Substitutions in a nanobody against a bacterial polyketide cyclase

The target, a bacterial polyketide cyclase or one domain of it: MCVSGRRRASWSRQRRHRRQRRQRRHRRDASARPPTEGRDPPMTDNRAAFEHFVELFYTRKRVAEAFDYLVADNYRQHNPNIPDGPAAAVEALTPKFDGSPDATFSAERILVDGDLAMVHVRASRPGAADAAVADIYRFEDGRIVEHWDVLQPVPGTSVHDHPMF

The starting nanobody: QVQLVQSGGGLVQAGGSLRLSCAASVRNLRINLMGWYRQAPGKQRELVADIFSSGSTDYADSGKGRFTISRDNAKNTVYLQMNRLKPEDTAVYYCHAFARGDPPYLAWGQGTQVTVSS

Structure prediction before any mutation:
Amino acid sequence: MCVSGRRRASWSRQRRHRRQRRQRRHRRDASARPPTEGRDPPMTDNRAAFEHFVELFYTRKRVAEAFDYLVADNYRQHNPNIPDGPAAAVEALTPKFDGSPDATFSAERILVDGDLAMVHVRASRPGAADAAVADIYRFEDGRIVEHWDVLQPVPGTSVHDHPMF
Amino acid sequence: QVQLVQSGGGLVQAGGSLRLSCAASVRNLRINLMGWYRQAPGKQRELVADIFSSGSTDYADSGKGRFTISRDNAKNTVYLQMNRLKPEDTAVYYCHAFARGDPPYLAWGQGTQVTVSS
């Protein structure tokens, strides 16, 4: 599919170039990535899988489908408010995501290094200040097996005029 | 490994209809999601429609009301019915699928040209 074979990273680099790009909200669009490095990896590299997980989970708020796609049964959770296992996470998160039509979760940055992946998220929910979230995931054998997060409310004031994102 | 084979497409007059098909060749894999993206010359690839194994769907605004995605789970085949086609729908249409396997797979079809003449 990829024009020139360089699409794997373009999704995150192409956001918010202009007004026109807002009209293409679906192009925040996960872009397929070209194969890399020439070794014989698992059928999906971690970055490609993670970018699609981010699209399903954060952008489309399809919690159950995202977890069914990529999250392993032995999922270990380090958020003190969510139990271990994908079923518990889906139960806890679905009301906040799919069950909240006005909530949005914008993936601002994606980093993948070996078996670790991170997404930097602006979360906006009714009745709460926006939050800056770093969601960190560990892969094992092509699946997400572990999660940590850091969360900070977006303050109403700043000592400068550039955004937190 | 999932392999996707597309059929359909071609040239049609504005206002006309086309039906795209995409069949997945799979063994021992559940296909969680199937659907289409499209890419017009000089534009980024964009979602057209997705359908999940549950039957739930997502549609891009550009085709909402004109395009219908459907799925035959027994055949692992997805169909895109495109009605009231416009020249702006001219693009290469790529089928895609996600399958939860070990490891999970993301696959793309070879692409099919849809050209809508004005």

Numbering runs sequentially along each chain, not by an antibody scheme. The site on the target includes helical His52, Leu56, Arg60, Glu65, Asp68, Tyr69 and Leu70, loop residues Arg62 and Val71, and Arg143 on a strand. All structures and binding outcomes here come from computation, not measurement. Each design is compared with the parent sequence, the best so far, which changes only where stated.

1. Would Phe52Pro with Asp102Ser be predicted to mature affinity? No, it erodes it severely. In the parent, CDR2's Phe52 rests against the target's Leu56, Arg62 and Glu65, while CDR3's Asp102 only grazes the target. The variant cannot be placed reliably. Proline may distort CDR2, but the two substitutions cannot be separated.

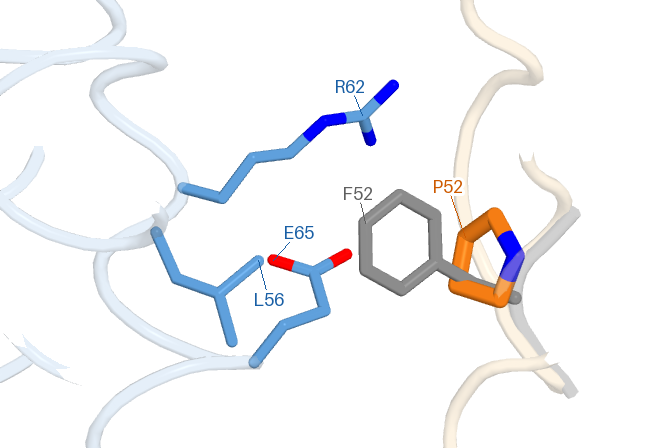
Phe52Pro overlaid on the parent's pose by target Leu56, Arg62 and Glu65, with the old side chain gray, the new one orange and target residues blue. Throughout, dashed lines are the polar contacts of just the one model drawn; the text goes by what most predictions agree on, which may be fewer bonds.

2. Is the target expected to be bound less tightly after Phe52Arg and Arg100Glu? Yes, much less tightly, with no dependable model of the complex. The parent's Arg100, in CDR3, hydrogen-bonds to the backbone of target Asp68 and Val71. Glutamate cannot donate such bonds, and the binder's new Arg52 could be repelled by target Arg62. Either might be responsible.

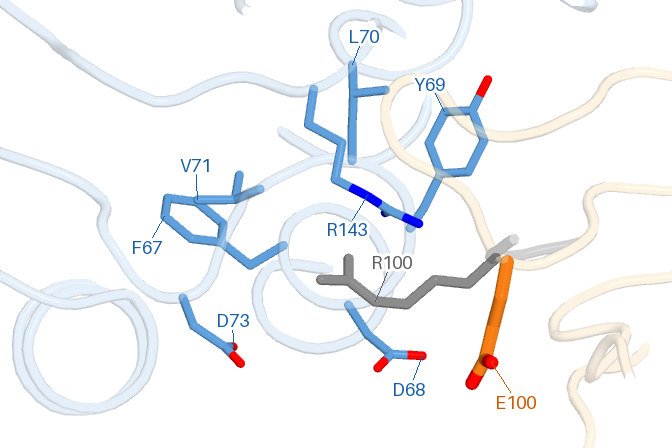
Arg100Glu overlaid on the parent's pose, near target Asp68, Val71 and Arg143.

3. Is the Phe52Ser, Leu106Glu variant predicted to be worse at binding than the parent? No, it is better, and becomes the parent sequence. Binder Ser52 trades the ring's broad contact for a hydrogen bond to target Glu65. In CDR3, Leu106 only brushed target Thr44, whereas Glu106 hydrogen-bonds to target His52. The binder resettles, its Asp50 gaining a salt bridge to target Arg62 as its framework residues Tyr37 and Leu47 leave target Arg60. Both new side chains find polar partners, so either may contribute.

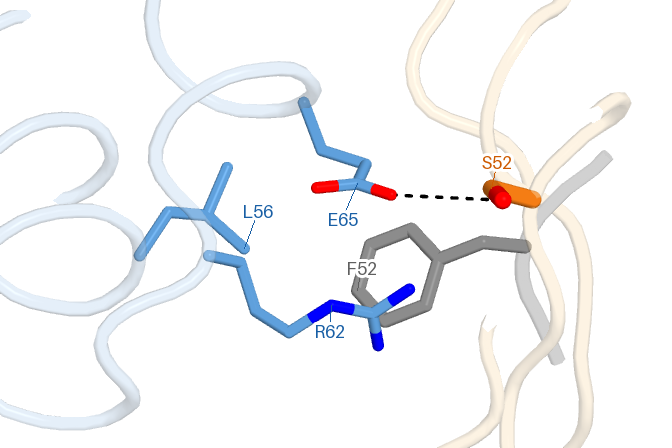
Phe52Ser beside target Leu56, Arg62 and Glu65.

4. Is the Ser52Gln, Ser56Arg variant going to bind worse in the model? Yes, far worse. The parent's Ser52 hydrogen-bonds to target Glu65, and its Ser56, also in CDR2, bonds through the backbone to target Arg62. No trustworthy pose emerges for the variant. Two longer side chains may crowd this close approach.

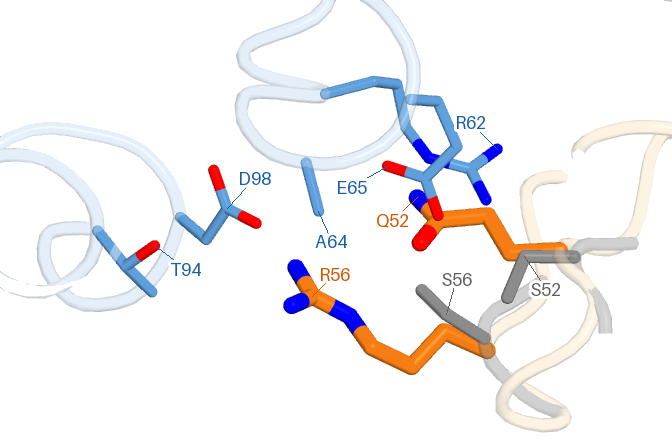
Ser52Gln and Ser56Arg overlaid on the parent's pose, near target Arg62, Glu65 and Asp98.

5. Would Ser56Arg with Tyr105Phe count as affinity-maturing in the prediction? No, affinity falls. Binder Arg56 forms salt bridges with target Glu65 and Asp98, but loses the backbone bond to target Arg62 and puts a positive charge beside it. CDR3 position 105 skims target Tyr69 with either ring. The new salt bridges may not repay the costs at Arg62, though Ser56Arg is not isolated.

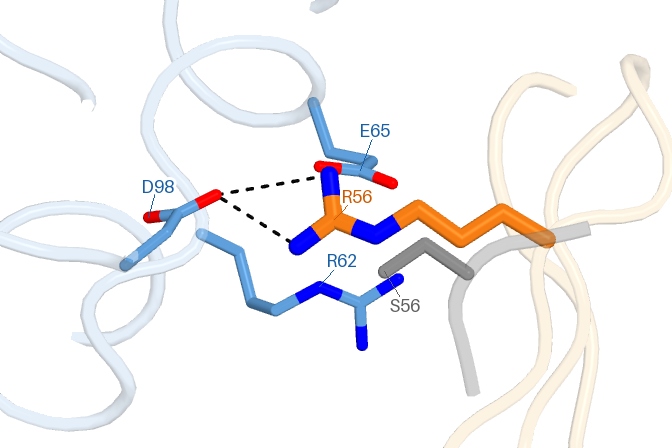
Ser56Arg among target Arg62, Glu65 and Asp98.

6. Will the modelled hold on the target be looser after Thr57Pro and Tyr105Val? Yes, looser. CDR2 position 57 has only marginal contact with target Arg62 before and after, and binder Val105 loses the tyrosine's faint touch on target Tyr69. These small changes do not explain the result, though proline might strain the CDR2 backbone.

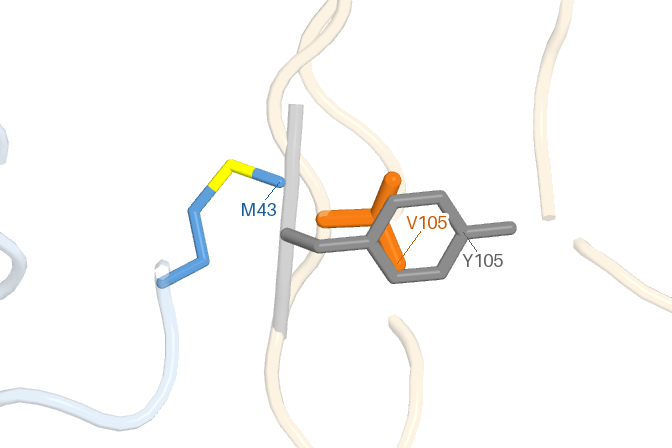
Tyr105Val, with target Met43.

7. Is the Asn32Val variant computed to be a worse binder than the parent? No, it is far better, and becomes the parent sequence. In CDR1, Asn32 lay against target Asp68 alone, while Val32 nestles among target Glu65, Asp68 and Tyr69. The binder shifts, bringing its Leu33 onto target Leu56. A compact nonpolar group probably suits the tyrosine ring and the carbon stems of the acids. The gain comes even though binder Arg100 loses a salt bridge to target Asp73 and binder Glu106 its bond to target His52.

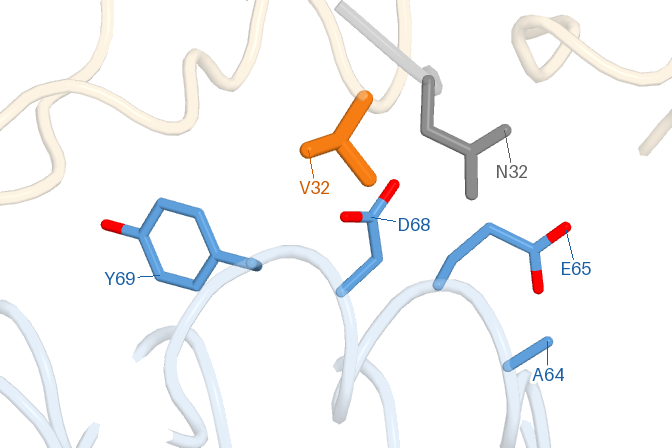
Asn32Val with target Ala64, Glu65, Asp68 and Tyr69.

8. Is the Ala99Lys, Asp102Ser variant expected to bind worse? Yes, much worse. Neither CDR3 position has much contact: 99 grazes target Tyr69 in both forms, and Ser102 loses the aspartate's light touch on target Asp141 and Arg143. However, binder Pro104 comes away from target Tyr69, Leu70 and Arg143, despite new contacts by binder Arg100 and Tyr105. One or both substitutions may reshape the loop.

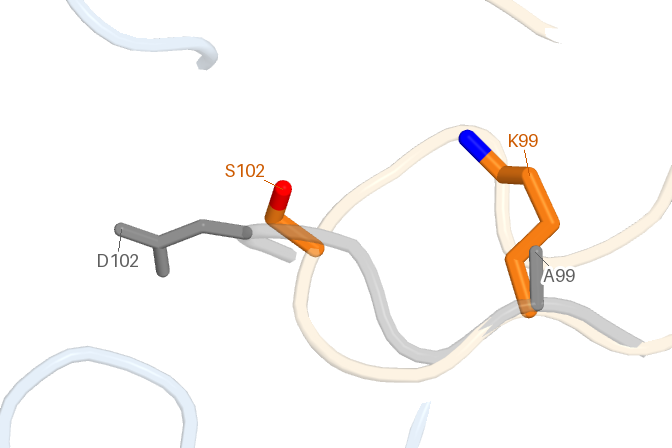
Ala99Lys and Asp102Ser, with the parent overlaid on the new pose and no target residue near enough to draw.

9. Would Ser52Phe with Pro103Arg be considered affinity-maturing by the model? No, it erodes affinity. Binder Phe52 again covers target Leu56, Arg62 and Glu65, but cannot make serine's hydrogen bond. In CDR3, Arg103 meets target Met43 and Asp141, where proline had little contact. Binder Val32 leaves target Asp68, and binder Asp50 loses its salt bridge to target Arg62. This fits a preference for serine at 52, without clearing Arg103.

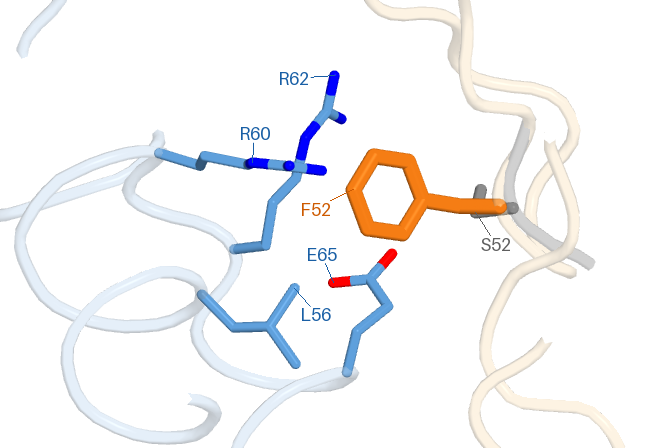
Ser52Phe near target Leu56, Arg60, Arg62 and Glu65, with the parent overlaid on the new pose.

10. Is the target predicted to be bound less tightly after Phe98Leu? No, about equally tightly, and the parent stays. CDR3's Phe98 sits against target His52, Leu56 and Tyr69, and leucine keeps His52 and Tyr69. Binder Glu106 regains its bond to target His52, while a few contacts elsewhere lapse. The position appears to accept nonpolar bulk with or without a ring.

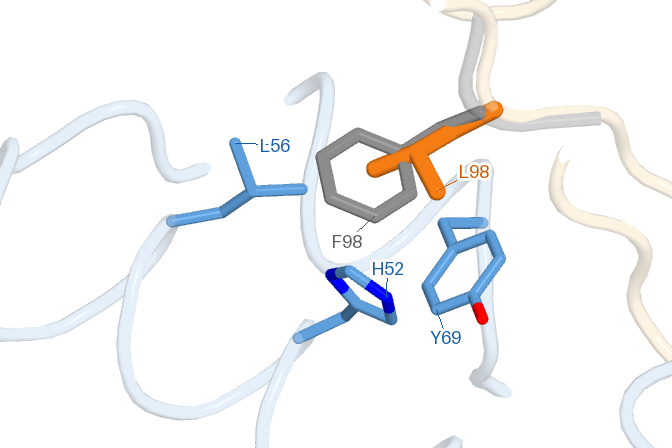
Phe98Leu by target His52, Leu56 and Tyr69, with the parent overlaid on the new pose.

11. Is the Asp50Tyr variant worse than the parent in predicted binding? Yes, far worse, and its placement on the target is uncertain. CDR2's Asp50 forms salt bridges with target Arg60 and Arg62. Tyrosine removes the charge and adds bulk. As this is the only substitution, a small acid seems important opposite these arginines.

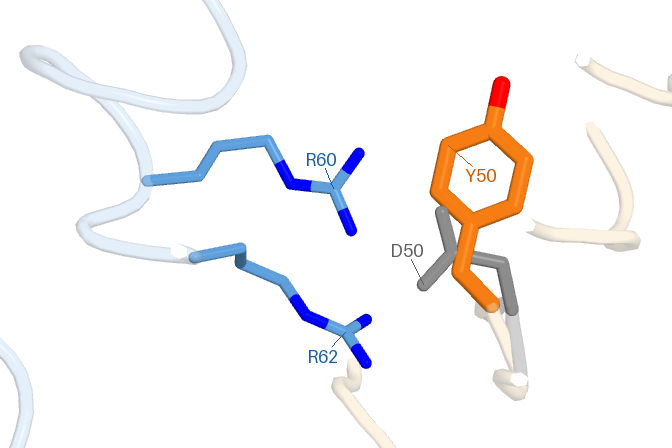
Asp50Tyr overlaid on the parent's pose, facing target Arg60 and Arg62.

12. Is the Phe98Leu, Tyr105Lys variant going to bind worse, as computed? No, better, and it becomes the parent sequence. Binder Leu98 now keeps all of phenylalanine's partners, target His52, Leu56 and Tyr69, and binder Glu106 again bonds to target His52. Since Phe98Leu alone was neutral, Lys105 appears to help, at least alongside it. Yet lysine, like the tyrosine before it, hardly reaches target Tyr69, so its own contacts do not show why.

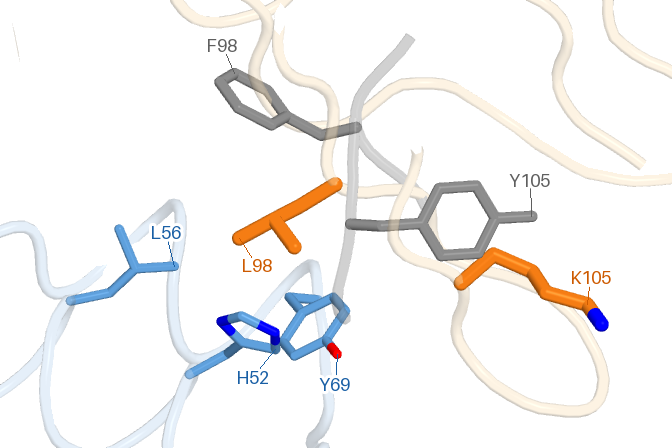
Phe98Leu, made together with Tyr105Lys, against target His52, Leu56 and Tyr69.

13. Would Pro103Gly with Pro104Ile be expected to mature affinity? No, it weakens it. Binder position 103 has no lasting target contact in either form. The parent's Pro104 leans on target Tyr69 and Leu70, but Ile104 drifts clear as the binder moves. Removing both prolines probably loosens CDR3.

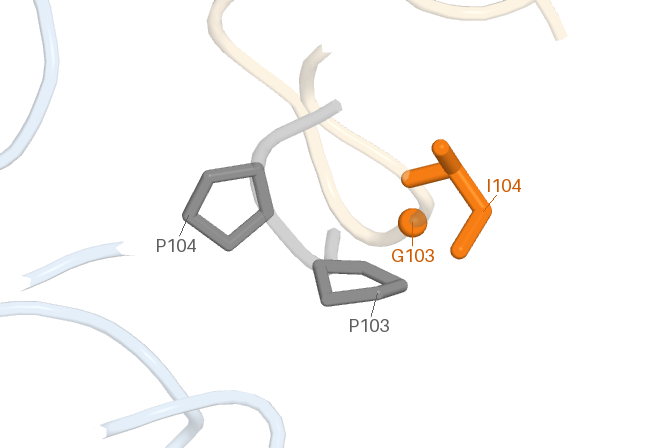
Pro103Gly and Pro104Ile, with the parent overlaid on the new pose and no target residue near enough to draw.

14. Will the target be bound less tightly in the model after Ser52Val and Thr57Phe? Yes, much less tightly. Binder Val52 still touches target Glu65 but has no hydroxyl to bond with it, and Phe57 merely brushes target Arg60 instead of Arg62. Binder Ser54 gains hydrogen bonds, but binder Val32, Leu33 and Asp50 lose hold of target Asp68, Leu56 and Arg62, respectively. The missing hydroxyl at 52 is a plausible cause, though Phe57 may share it.

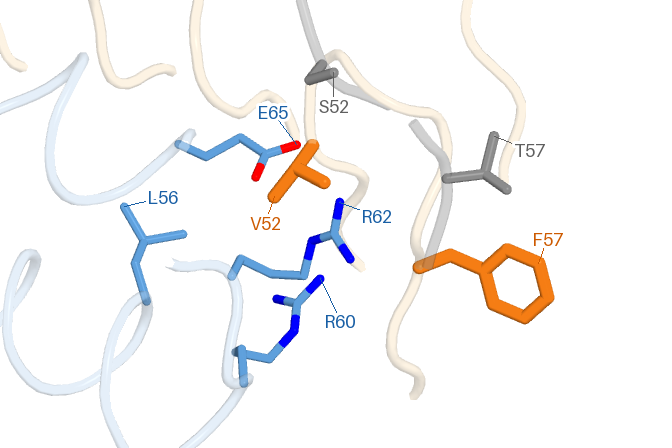
Ser52Val and Thr57Phe near target Leu56, Arg60, Arg62 and Glu65.

15. Is the Pro104Ile variant predicted to be worse at binding than the parent? Yes, worse. Binder Ile104 keeps proline's contacts with target Tyr69 and Leu70 and even adds target Arg143, so lost contact is not the explanation. Isoleucine fares worse here with or without Pro103, suggesting that the ring of Pro104 helps hold CDR3 in shape.

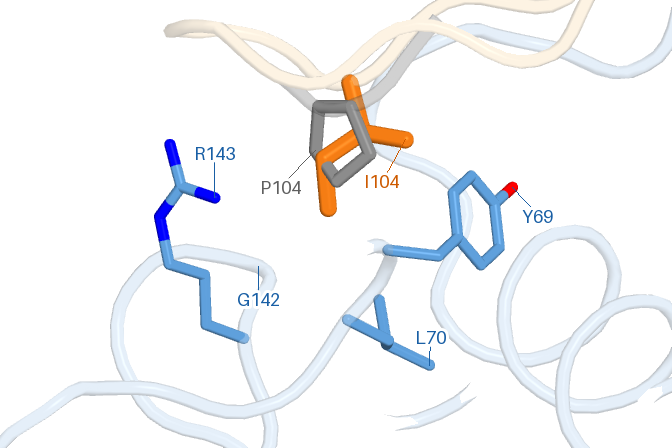
Pro104Ile beside target Tyr69, Leu70, Gly142 and Arg143.

16. Is the Asp58Ser, Gly101Arg variant expected to bind the target worse? Yes, far worse. In CDR2, Ser58 offers target Arg60 only a hydrogen bond where aspartate made a salt bridge. In CDR3, Gly101 bonded through its backbone to target Arg143, which Arg101 scarcely reaches. Both substitutions weaken an interaction with a target arginine, and either could account for the drop.

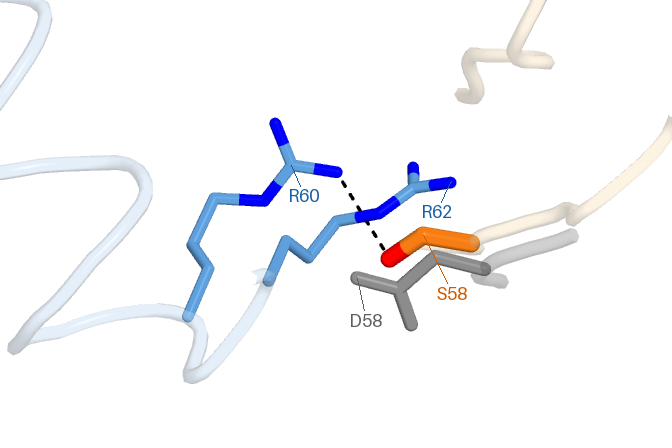
Asp58Ser facing target Arg60 and Arg62.

17. Would Arg100Tyr be an affinity-maturing change in the prediction? No, it erodes affinity severely, leaving no credible pose. The parent's Arg100 hydrogen-bonds to the backbone of target Asp68 and Val71 and lies against target Arg143 despite their like charges. Neither tyrosine nor the glutamate of design 2 can mimic its guanidinium group, which suggests that these backbone bonds anchor CDR3.

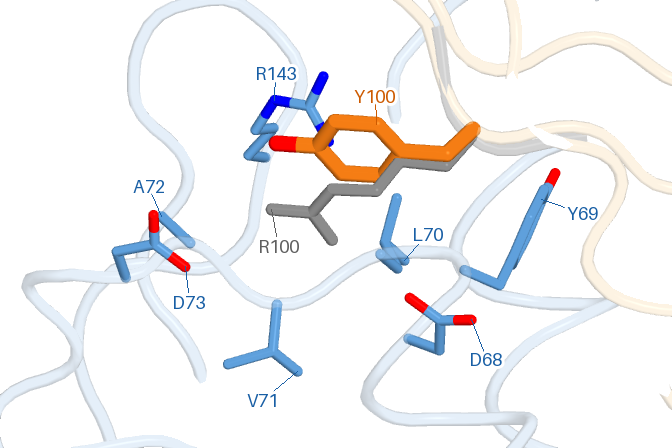
Arg100Tyr overlaid on the parent's pose, near target Asp68, Val71 and Arg143.

The best overall is design 12, which carries Asn32Val, Phe52Ser, Phe98Leu, Tyr105Lys and Leu106Glu. It is predicted to bind far better than the starting nanobody, with a confidently modelled interface.

Its sequence: QVQLVQSGGGLVQAGGSLRLSCAASVRNLRIVLMGWYRQAPGKQRELVADISSSGSTDYADSGKGRFTISRDNAKNTVYLQMNRLKPEDTAVYYCHALARGDPPKEAWGQGTQVTVSS

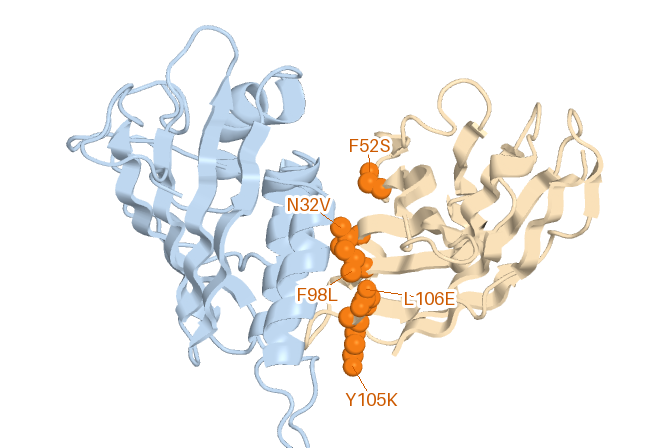
The final complex, with the target pale blue, the binder pale orange and the side chains that differ from the start as orange spheres.

The predictions favor a binder that meets the target's Arg60 and Arg62 with acids: aspartate at 50 and, less certainly, at 58. They favor small polar residues nearby, with binder Ser52 bonding to target Glu65 and binder Ser56 to target Arg62. The target's Leu56, Tyr69 and Leu70 suit nonpolar side chains, supplied by the binder's Val32, Leu33, Pro104, and leucine or phenylalanine at 98. Valine at 32 is the clearest single gain.

They also favor arginine at binder position 100, bonded to the backbone of target Asp68 and Val71, with binder Gly101 reaching target Arg143. In the final model, binder Arg30 pairs with target Asp68 and binder Glu106 with target His52, though neither is tested alone, and Lys105 appears useful for reasons its contacts do not reveal.

The clearest things to avoid are tyrosine in place of the binder's Asp50 or Arg100, and isoleucine in place of its Pro104. On the weaker evidence of paired substitutions, the predictions also disfavor larger or nonpolar replacements for its Ser52, arginine at its position 56, and changes to its Thr57, Ala99, Asp102 or Pro103, whose scant contact with the target does not make them safe to alter.